# Shaping a minibinder for a cysteine-rich domain protein

Target, a cysteine-rich domain-containing protein from Candidatus Desantisbacteria: MLQEIILQRRLQERMFCDKGVCSGVHGKWTGLADAVAAHGHDPQVVETAKLITNQHHNLFGYPNEERGLWLRLEGNGFTQYAQKERAAVVYFVGCKQSFLIPSQQTALDIVKELSRDGVDFAVLGDREWCCGRVLKGLGLDEEFEVCKQHNSGEIQRLKAKQVIFTCHSCYDVWHNDYHIDGVELIYRKSIN

Starting minibinder: DERKELLRYALTRGDVENVEEKDGKLYIYIDNKDYKDLYKDRIIRILKKIGYKESNIFIEVIQ

A model of the two together, with the target as the first chain:
């Protein structure tokens, strides 16, 4: 079991690096935007990003069905915030804080604060797709538009009036390129 | 196999550089100096949910 898991991780890391999308030393995902800046002119990198996004709705290559797992693992009634059909506020978590365990504490701290303050909020959970910042930087405008339309549809479904962010890159692309009427966008600095 | 998926999740969704199992003990090596205590706590919590004893889990931050 353990040896299989290590092998599967290393195969996934090689797949990204072999196709020119490398998160840096030791398979860290923190450098994805930097890797795009350095290699985004390479048609193989662009084609790989297109395929991964079309399959998974994110560039991390993890199943998007696991995007909300960080919250489900907490239990204690927090999963309710991913199950709402209406909310005044949406917390748009973003790929890094959804998928990477070291980054998930930021999202959890925000959810706990909003819950403690009695805010009428939701998270999108598994229904959240990539914000599209990296896709736009790669010139994948059709793939960006699909992600934008999906995420905008989720805001409209929930009838939200605010979207909050702890990822500055997500905030930037929403602010500059999403153009959702009647919705206030709020960047909130990470507590950690 | 829910336990296998949670184990994969715990070991592959972050800065785990290597994992070794020796004599029933699990040794986890991470490179995350900015989040070491919070990251360790979250990994340990997940591993405990799938049946590992905390006394058999050793997490080391590598330089």
């Amino acid at each position: 079991m353990l040896q299989e898991i290590i092998l599967q991780r290393r195969l996934q890391e090689r797949m990204f690096c072999d196709k020119g999308v490398c998160s840096g030393v030791h398979g860290k995902w923190t450098g994805l935007a930097d890797a795009v800046a350095a290699h985004g002119h390479d048609p193989q990198v662009v084609e790989t990003a297109k395929l991964i996004t079309n399959q998974h709705h994110n560039l991390f290559g993890y199943p998007n069905e696991e995007r909300g797992l960080w919250l489900r693992l907490e239990g204690n009634g927090f999963t309710q915030y991913a199950q709402k059909e209406r909310a005044a506020v949406v917390y748009f978590v973003g790929c890094k804080q959804s998928f990477l365990i070291p980054s998930q504490q930021t999202a959890l701290d925000i959810v706990k604060e909003l819950s403690r303050d009695g805010v009428d909020f939701a998270v999108l959970g598994d229904r959240e797709w990539c914000c599209g910042r990296v896709l736009k930087g790669l010139g994948l405008d059709e793939e960006f538009e699909v992600c934008k339309q999906h995420n905008s549809g989720e805001i409209q479904r929930l009838k939200a009036k605010q979207v909050i962010f702890t990822c500055h890159s997500c905030y930037d692309v929403w602010h500059n390129d999403y153009h959702i009427d009647g919705v206030e966008l709020i960047y909130r600095k990470s507590i950690n | 196999d829910e336990r296998k998926e949670l184990l994969r999740y715990a070991l592959t969704r972050g800065d785990v550089e290597n994992v070794e199992e020796k004599d029933g003990k699990l040794y986890i090596y991470i490179d995350n100096k900015d989040y070491k205590d919070l990251y360790k706590d979250r990994i340990i919590r997940i591993l405990k949910k799938i049946g590992y004893k905390e006394s058999n889990i050793f997490i080391e931050v590598i330089q």

The site is largely helical. It includes target Leu2 to Arg10, Glu65 to Glu74 and Ser98 to Gln105, with Tyr62 and Pro63 in a loop. The binder faces it mainly with two helices.

All structures and binding changes here are computed predictions, not measurements. Each variant carries mutations in the binder and is compared with the parent sequence, the best design so far.

## Helix 1 and the neighboring strand

Do Leu7Glu, Thr12Val and Arg13Lys reduce the binder's hold? Yes, the predicted hold drops sharply, and no reliable complex emerges. In the parent, Leu7 rests against target Met1 and Ile5, where a charge probably fits poorly. Arg13 forms a salt bridge with target Glu66, though no single mutation can be blamed.

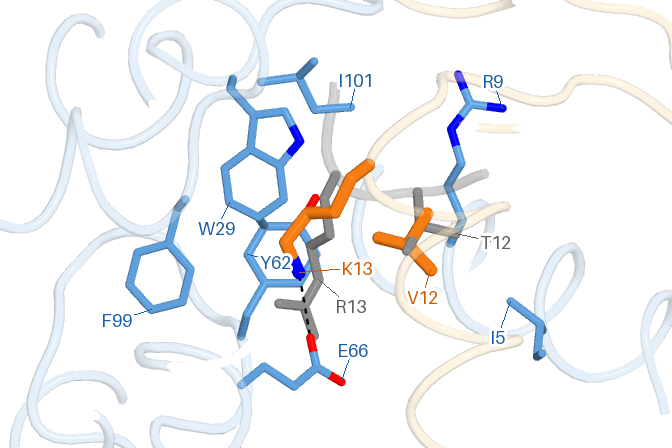
Arg13Lys and Thr12Val near target Arg9, Tyr62 and Glu66, with old side chains gray, new ones orange and target residues blue. These views use one predicted model apiece and draw its polar contacts as dashes; the text follows the consensus of the predictions, so the two can differ.

Would Glu5Leu tighten or loosen the grip? Tighten it, the prediction says. Glu5 has no steady partner, while leucine grazes target Glu66 and Leu69. With so little new contact, removing a negative charge near Glu66 may be the real benefit. This variant becomes the parent sequence.

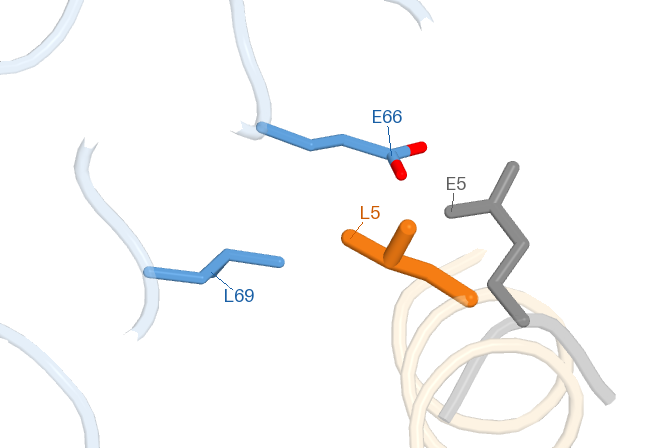
Glu5Leu beside target Glu66 and Leu69.

How does binding shift, if at all, with Leu5His, Gly14Ser and Val19Ser? It is predicted to shift downward. His5 gains a hydrogen bond to target Glu66, but binder Arg8 loses its salt bridge there. Ser19 only brushes target Leu2, which valine packed against, so lost hydrophobic contact may contribute. Position 14 makes faint contacts either way.

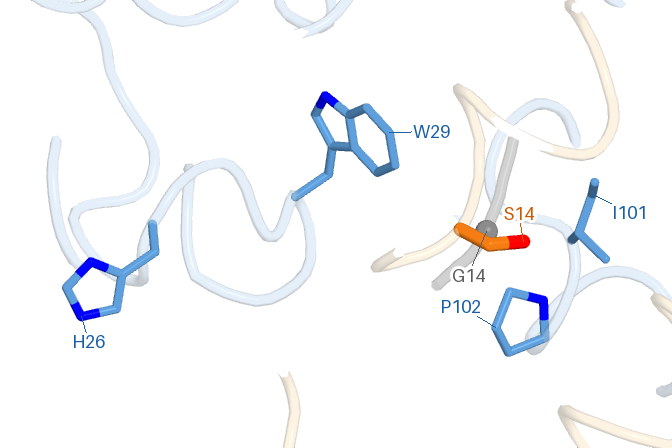
Gly14Ser near target Trp29, Ile101 and Pro102.

## Across the two helices

If the binder carried Leu11Val and Arg45Lys, would binding get stronger? No, predicted binding stays about the same, and the parent is kept. Position 11 makes only light contact with either residue. Lys45 preserves the salt bridge to target Glu74, suggesting that either positive side chain serves.

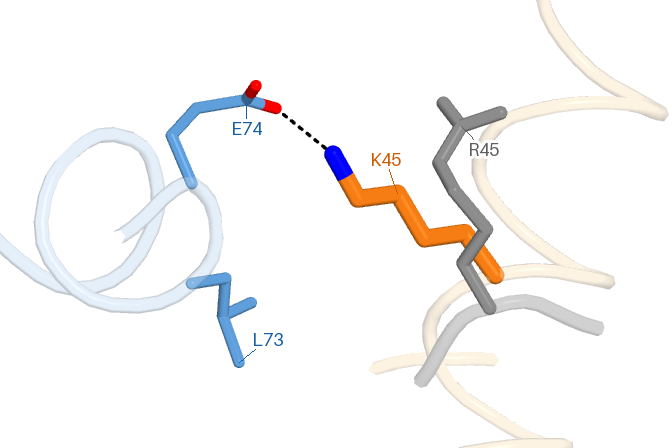
Arg45Lys beside target Leu73 and Glu74.

Consider Leu6Ile, Arg13Phe and Val19Ile. Do they raise, lower or preserve binding? They lower predicted binding greatly, leaving no trustworthy pose. Leu6 and Val19 meet target Leu73 and Leu2, respectively, and both stay hydrophobic. Phenylalanine, however, cannot replace the polar link from Arg13 to target Glu66, making it a plausible suspect.

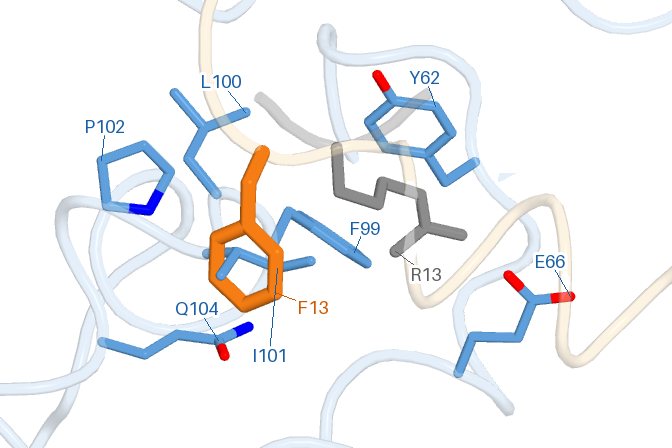
Arg13Phe, laid onto the earlier design's pose, near target Tyr62, Glu66 and Phe99.

Do Arg8Leu, Ala10Leu and Val16Glu weaken the hold? Yes, the modelled hold is far weaker, and the binder cannot be placed reliably. Leu8 cannot keep the salt bridge to target Glu66. A larger residue at 10 may crowd target Ile101, and Glu16 adds charge to a loop whose backbone bonds to target Arg9.

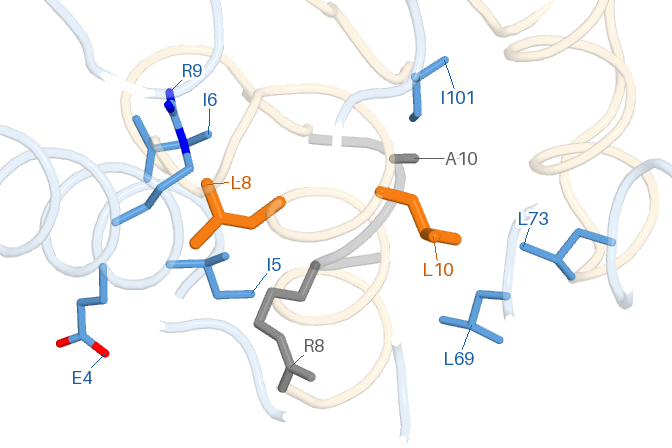
Ala10Leu and Arg8Leu, laid onto the earlier design's pose, near target Ile5, Arg9 and Ile101.

Would Leu5Glu, Gly14Pro and Leu38Lys tighten or loosen the grip? The predicted grip loosens drastically, with no dependable pose. Glu5 undoes the earlier gain, proline may distort the end of helix 1, and lysine puts a charge where Leu38 meets target Gln105. Their effects cannot be separated.

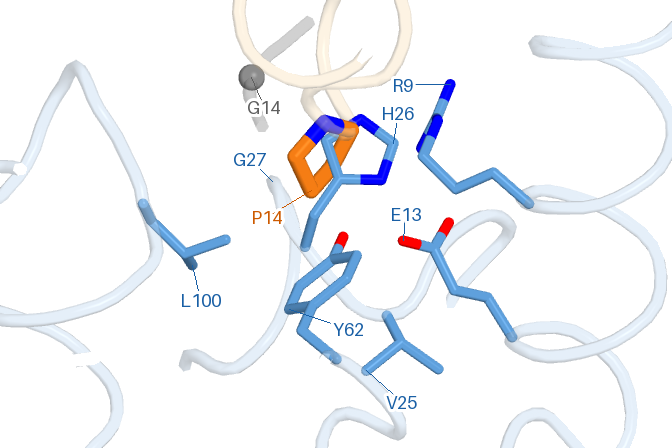
Gly14Pro, laid onto the earlier design's pose, near target Arg9, His26 and Gly27.

How does binding shift with Leu5Glu and Leu6Phe? Far downward in the prediction, again without a credible complex. The starting design docks with Glu5, which points to Phe6 or the pairing. Leu6 lies against target Leu73, but the contacts do not explain why phenylalanine would fare badly there.

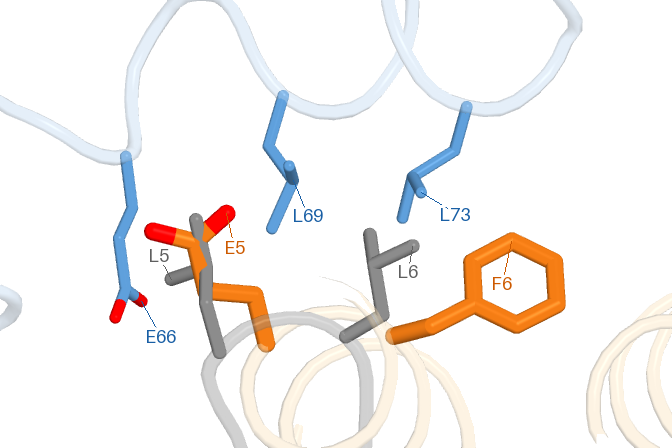
Leu5Glu and Leu6Phe beside target Glu66, Leu69 and Leu73.

## Helix 1 and the loop before helix 2

If the binder carried Leu6Trp, Thr12Val and Tyr35Asn, would binding get stronger? Yes, it is predicted to get much stronger. Trp6 extends the contact with target Leu73 to Leu69 and Arg72. Val12 trades a backbone hydrogen bond to target Tyr62 for packing and stays against Arg9. Asn35 reaches target Pro102, whereas tyrosine had no steady partner. Binder Glu2 also gains a salt bridge to target Arg72.

The three mutations share the credit and pass into the parent sequence. Evidently neither Val12 nor a large ring at position 6 is harmful in every setting.

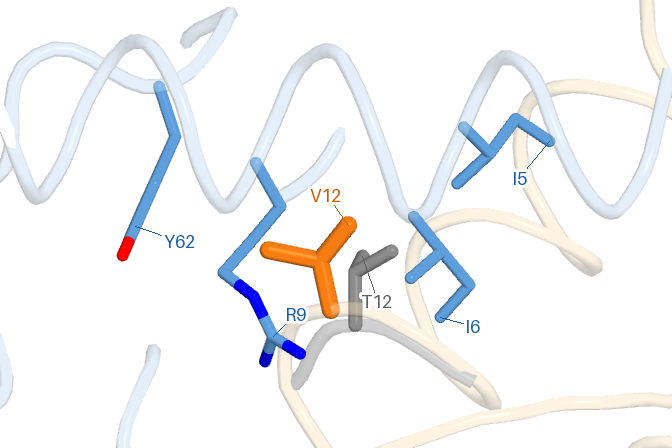
Thr12Val near target Arg9 and Tyr62.

Consider Lys4Leu and Arg13Gln. Do they raise, lower or preserve binding? They raise predicted binding, and both are carried forward. Leu4 settles against target Ile5, which lysine only skimmed. Gln13 stays against target Tyr62 and Phe99 and replaces the Glu66 salt bridge with hydrogen bonds to Glu66 and Gln104. Position 13 therefore seems not to need a charge.

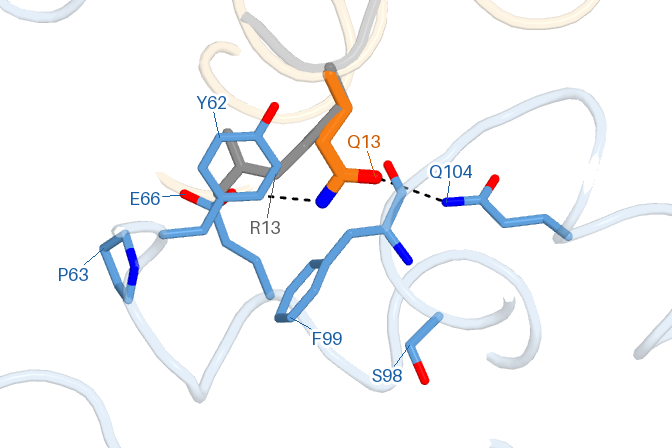
Arg13Gln among target Tyr62, Glu66, Phe99 and Gln104.

## Around helix 2

Does Tyr39Met reduce the hold? Yes, the predicted hold is reduced. Both side chains lie against target Ile101 and Pro102, but binder Arg42 loses its hydrogen bond to target Gln104. The rigid ring may support this patch better than flexible methionine.

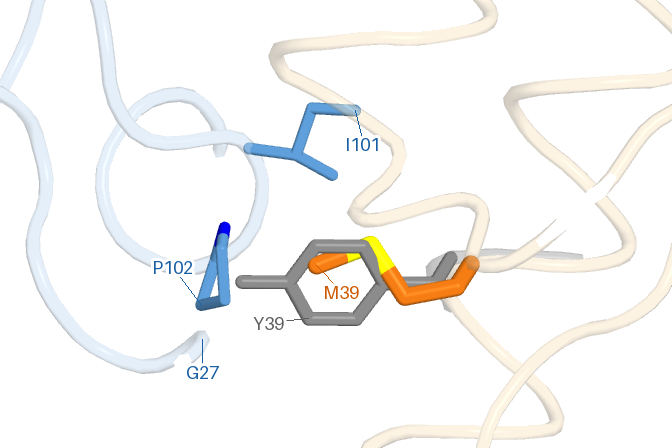
Tyr39Met beside target Ile101 and Pro102.

Would Leu38Val and Arg45Asp tighten or loosen the grip? They are expected to loosen it severely, and no convincing pose appears. Valine shortens a side chain that covers target Ile101 and Pro102. Aspartate reverses the charge that pairs with target Glu74.

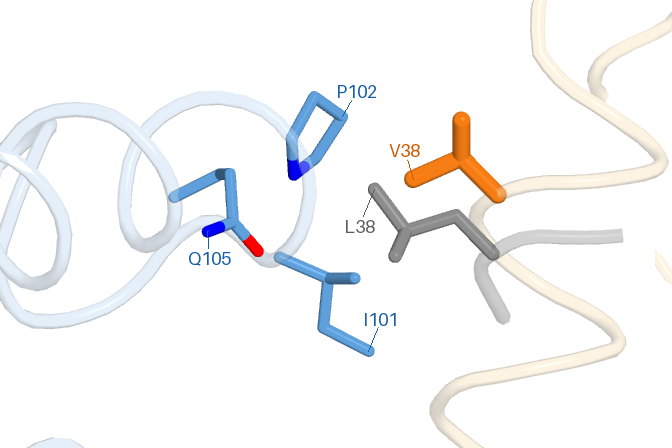
Leu38Val near target Ile101, Pro102 and Gln105.

How does binding shift with Leu5Ile, Arg8Trp and Leu38Gly? Steeply downward in the model, which cannot place the binder with confidence. Ile5 reshapes a contact with target Glu65 and Glu66, and Trp8 cannot form the Glu66 salt bridge. Gly38 removes the side chain covering target Ile101 and Pro102 and may destabilize its helix. Any of these could contribute.

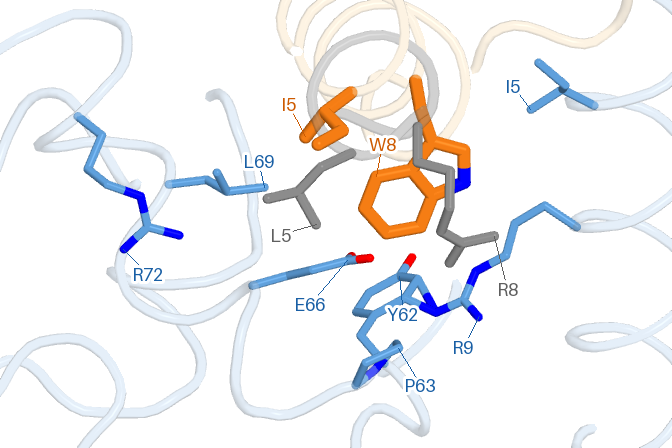
Arg8Trp and Leu5Ile near target Pro63, Glu66 and Leu69.

If the binder carried Arg45Asp alone, would binding get stronger? No, predicted binding weakens greatly, with no reliable pose. Arg45 lies against target Leu73 and pairs with Glu74, so aspartate probably turns attraction into repulsion. This mutation could account for the earlier drop without Leu38Val.

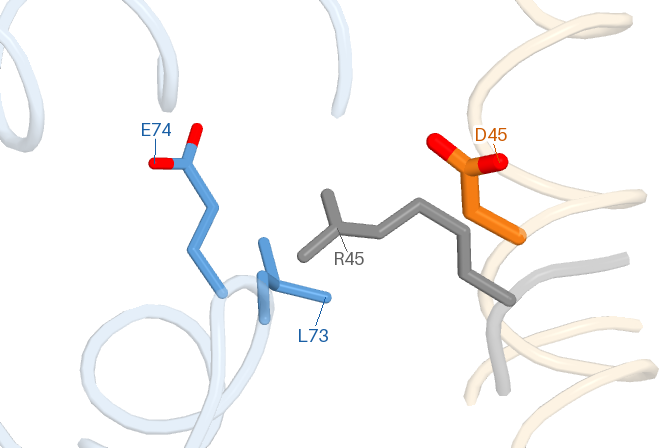
Arg45Asp beside target Leu73 and Glu74.

Consider Arg45Glu. Does it raise, lower or preserve binding? It lowers predicted binding greatly. Glu45 keeps no steady target contact, losing both Leu73 and Glu74. Since lysine is tolerated and both acids fare badly, charge seems to be what matters.

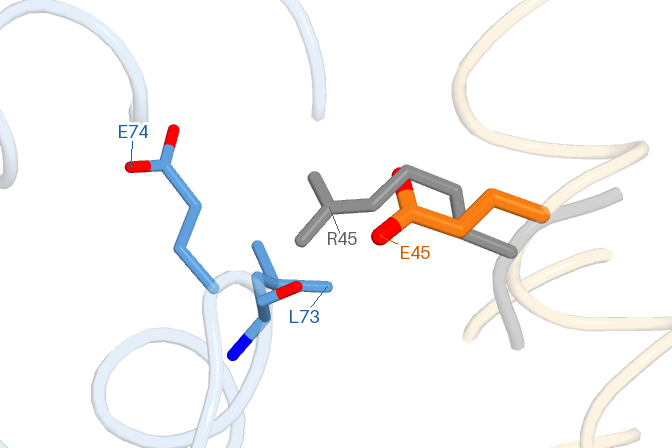
Arg45Glu beside target Leu73 and Glu74.

## The whole interface

The best design carries Lys4Leu, Glu5Leu, Leu6Trp, Thr12Val, Arg13Gln and Tyr35Asn. It is predicted to bind far better than the start, with a confidently modelled interface.

Final sequence: DERLLWLRYALVQGDVENVEEKDGKLYIYIDNKDNKDLYKDRIIRILKKIGYKESNIFIEVIQ

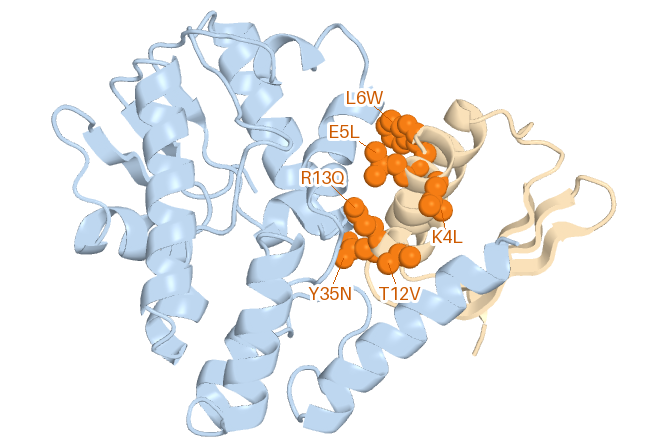
The final complex, with the target pale blue, the binder pale orange and side chains that differ from the start as orange spheres.

The predictions favor a largely hydrophobic face on helix 1. Binder Leu4, Leu7 and Leu11 cover target Ile5, while Trp6 and Tyr9 cover Leu69 and Leu73. Nearby, binder Val12 meets target Tyr62 and Val19 meets Leu2. On helix 2, leucine at 38 and tyrosine at 39 suit target Ile101 and Pro102.

Around target Glu66, the predictions favor binder Arg8 for a salt bridge, Gln13 for hydrogen bonding, and leucine over glutamate at 5. Binder Arg42 bonds to target Gln104 and Gln105, and position 45 needs a positive side chain facing Glu74.

The clearest things to avoid are an acid at binder position 45 and methionine at 39. Nonpolar residues at 8 or 13, proline at 14, and lysine or glycine at 38 also look risky, though they appear only alongside other mutations.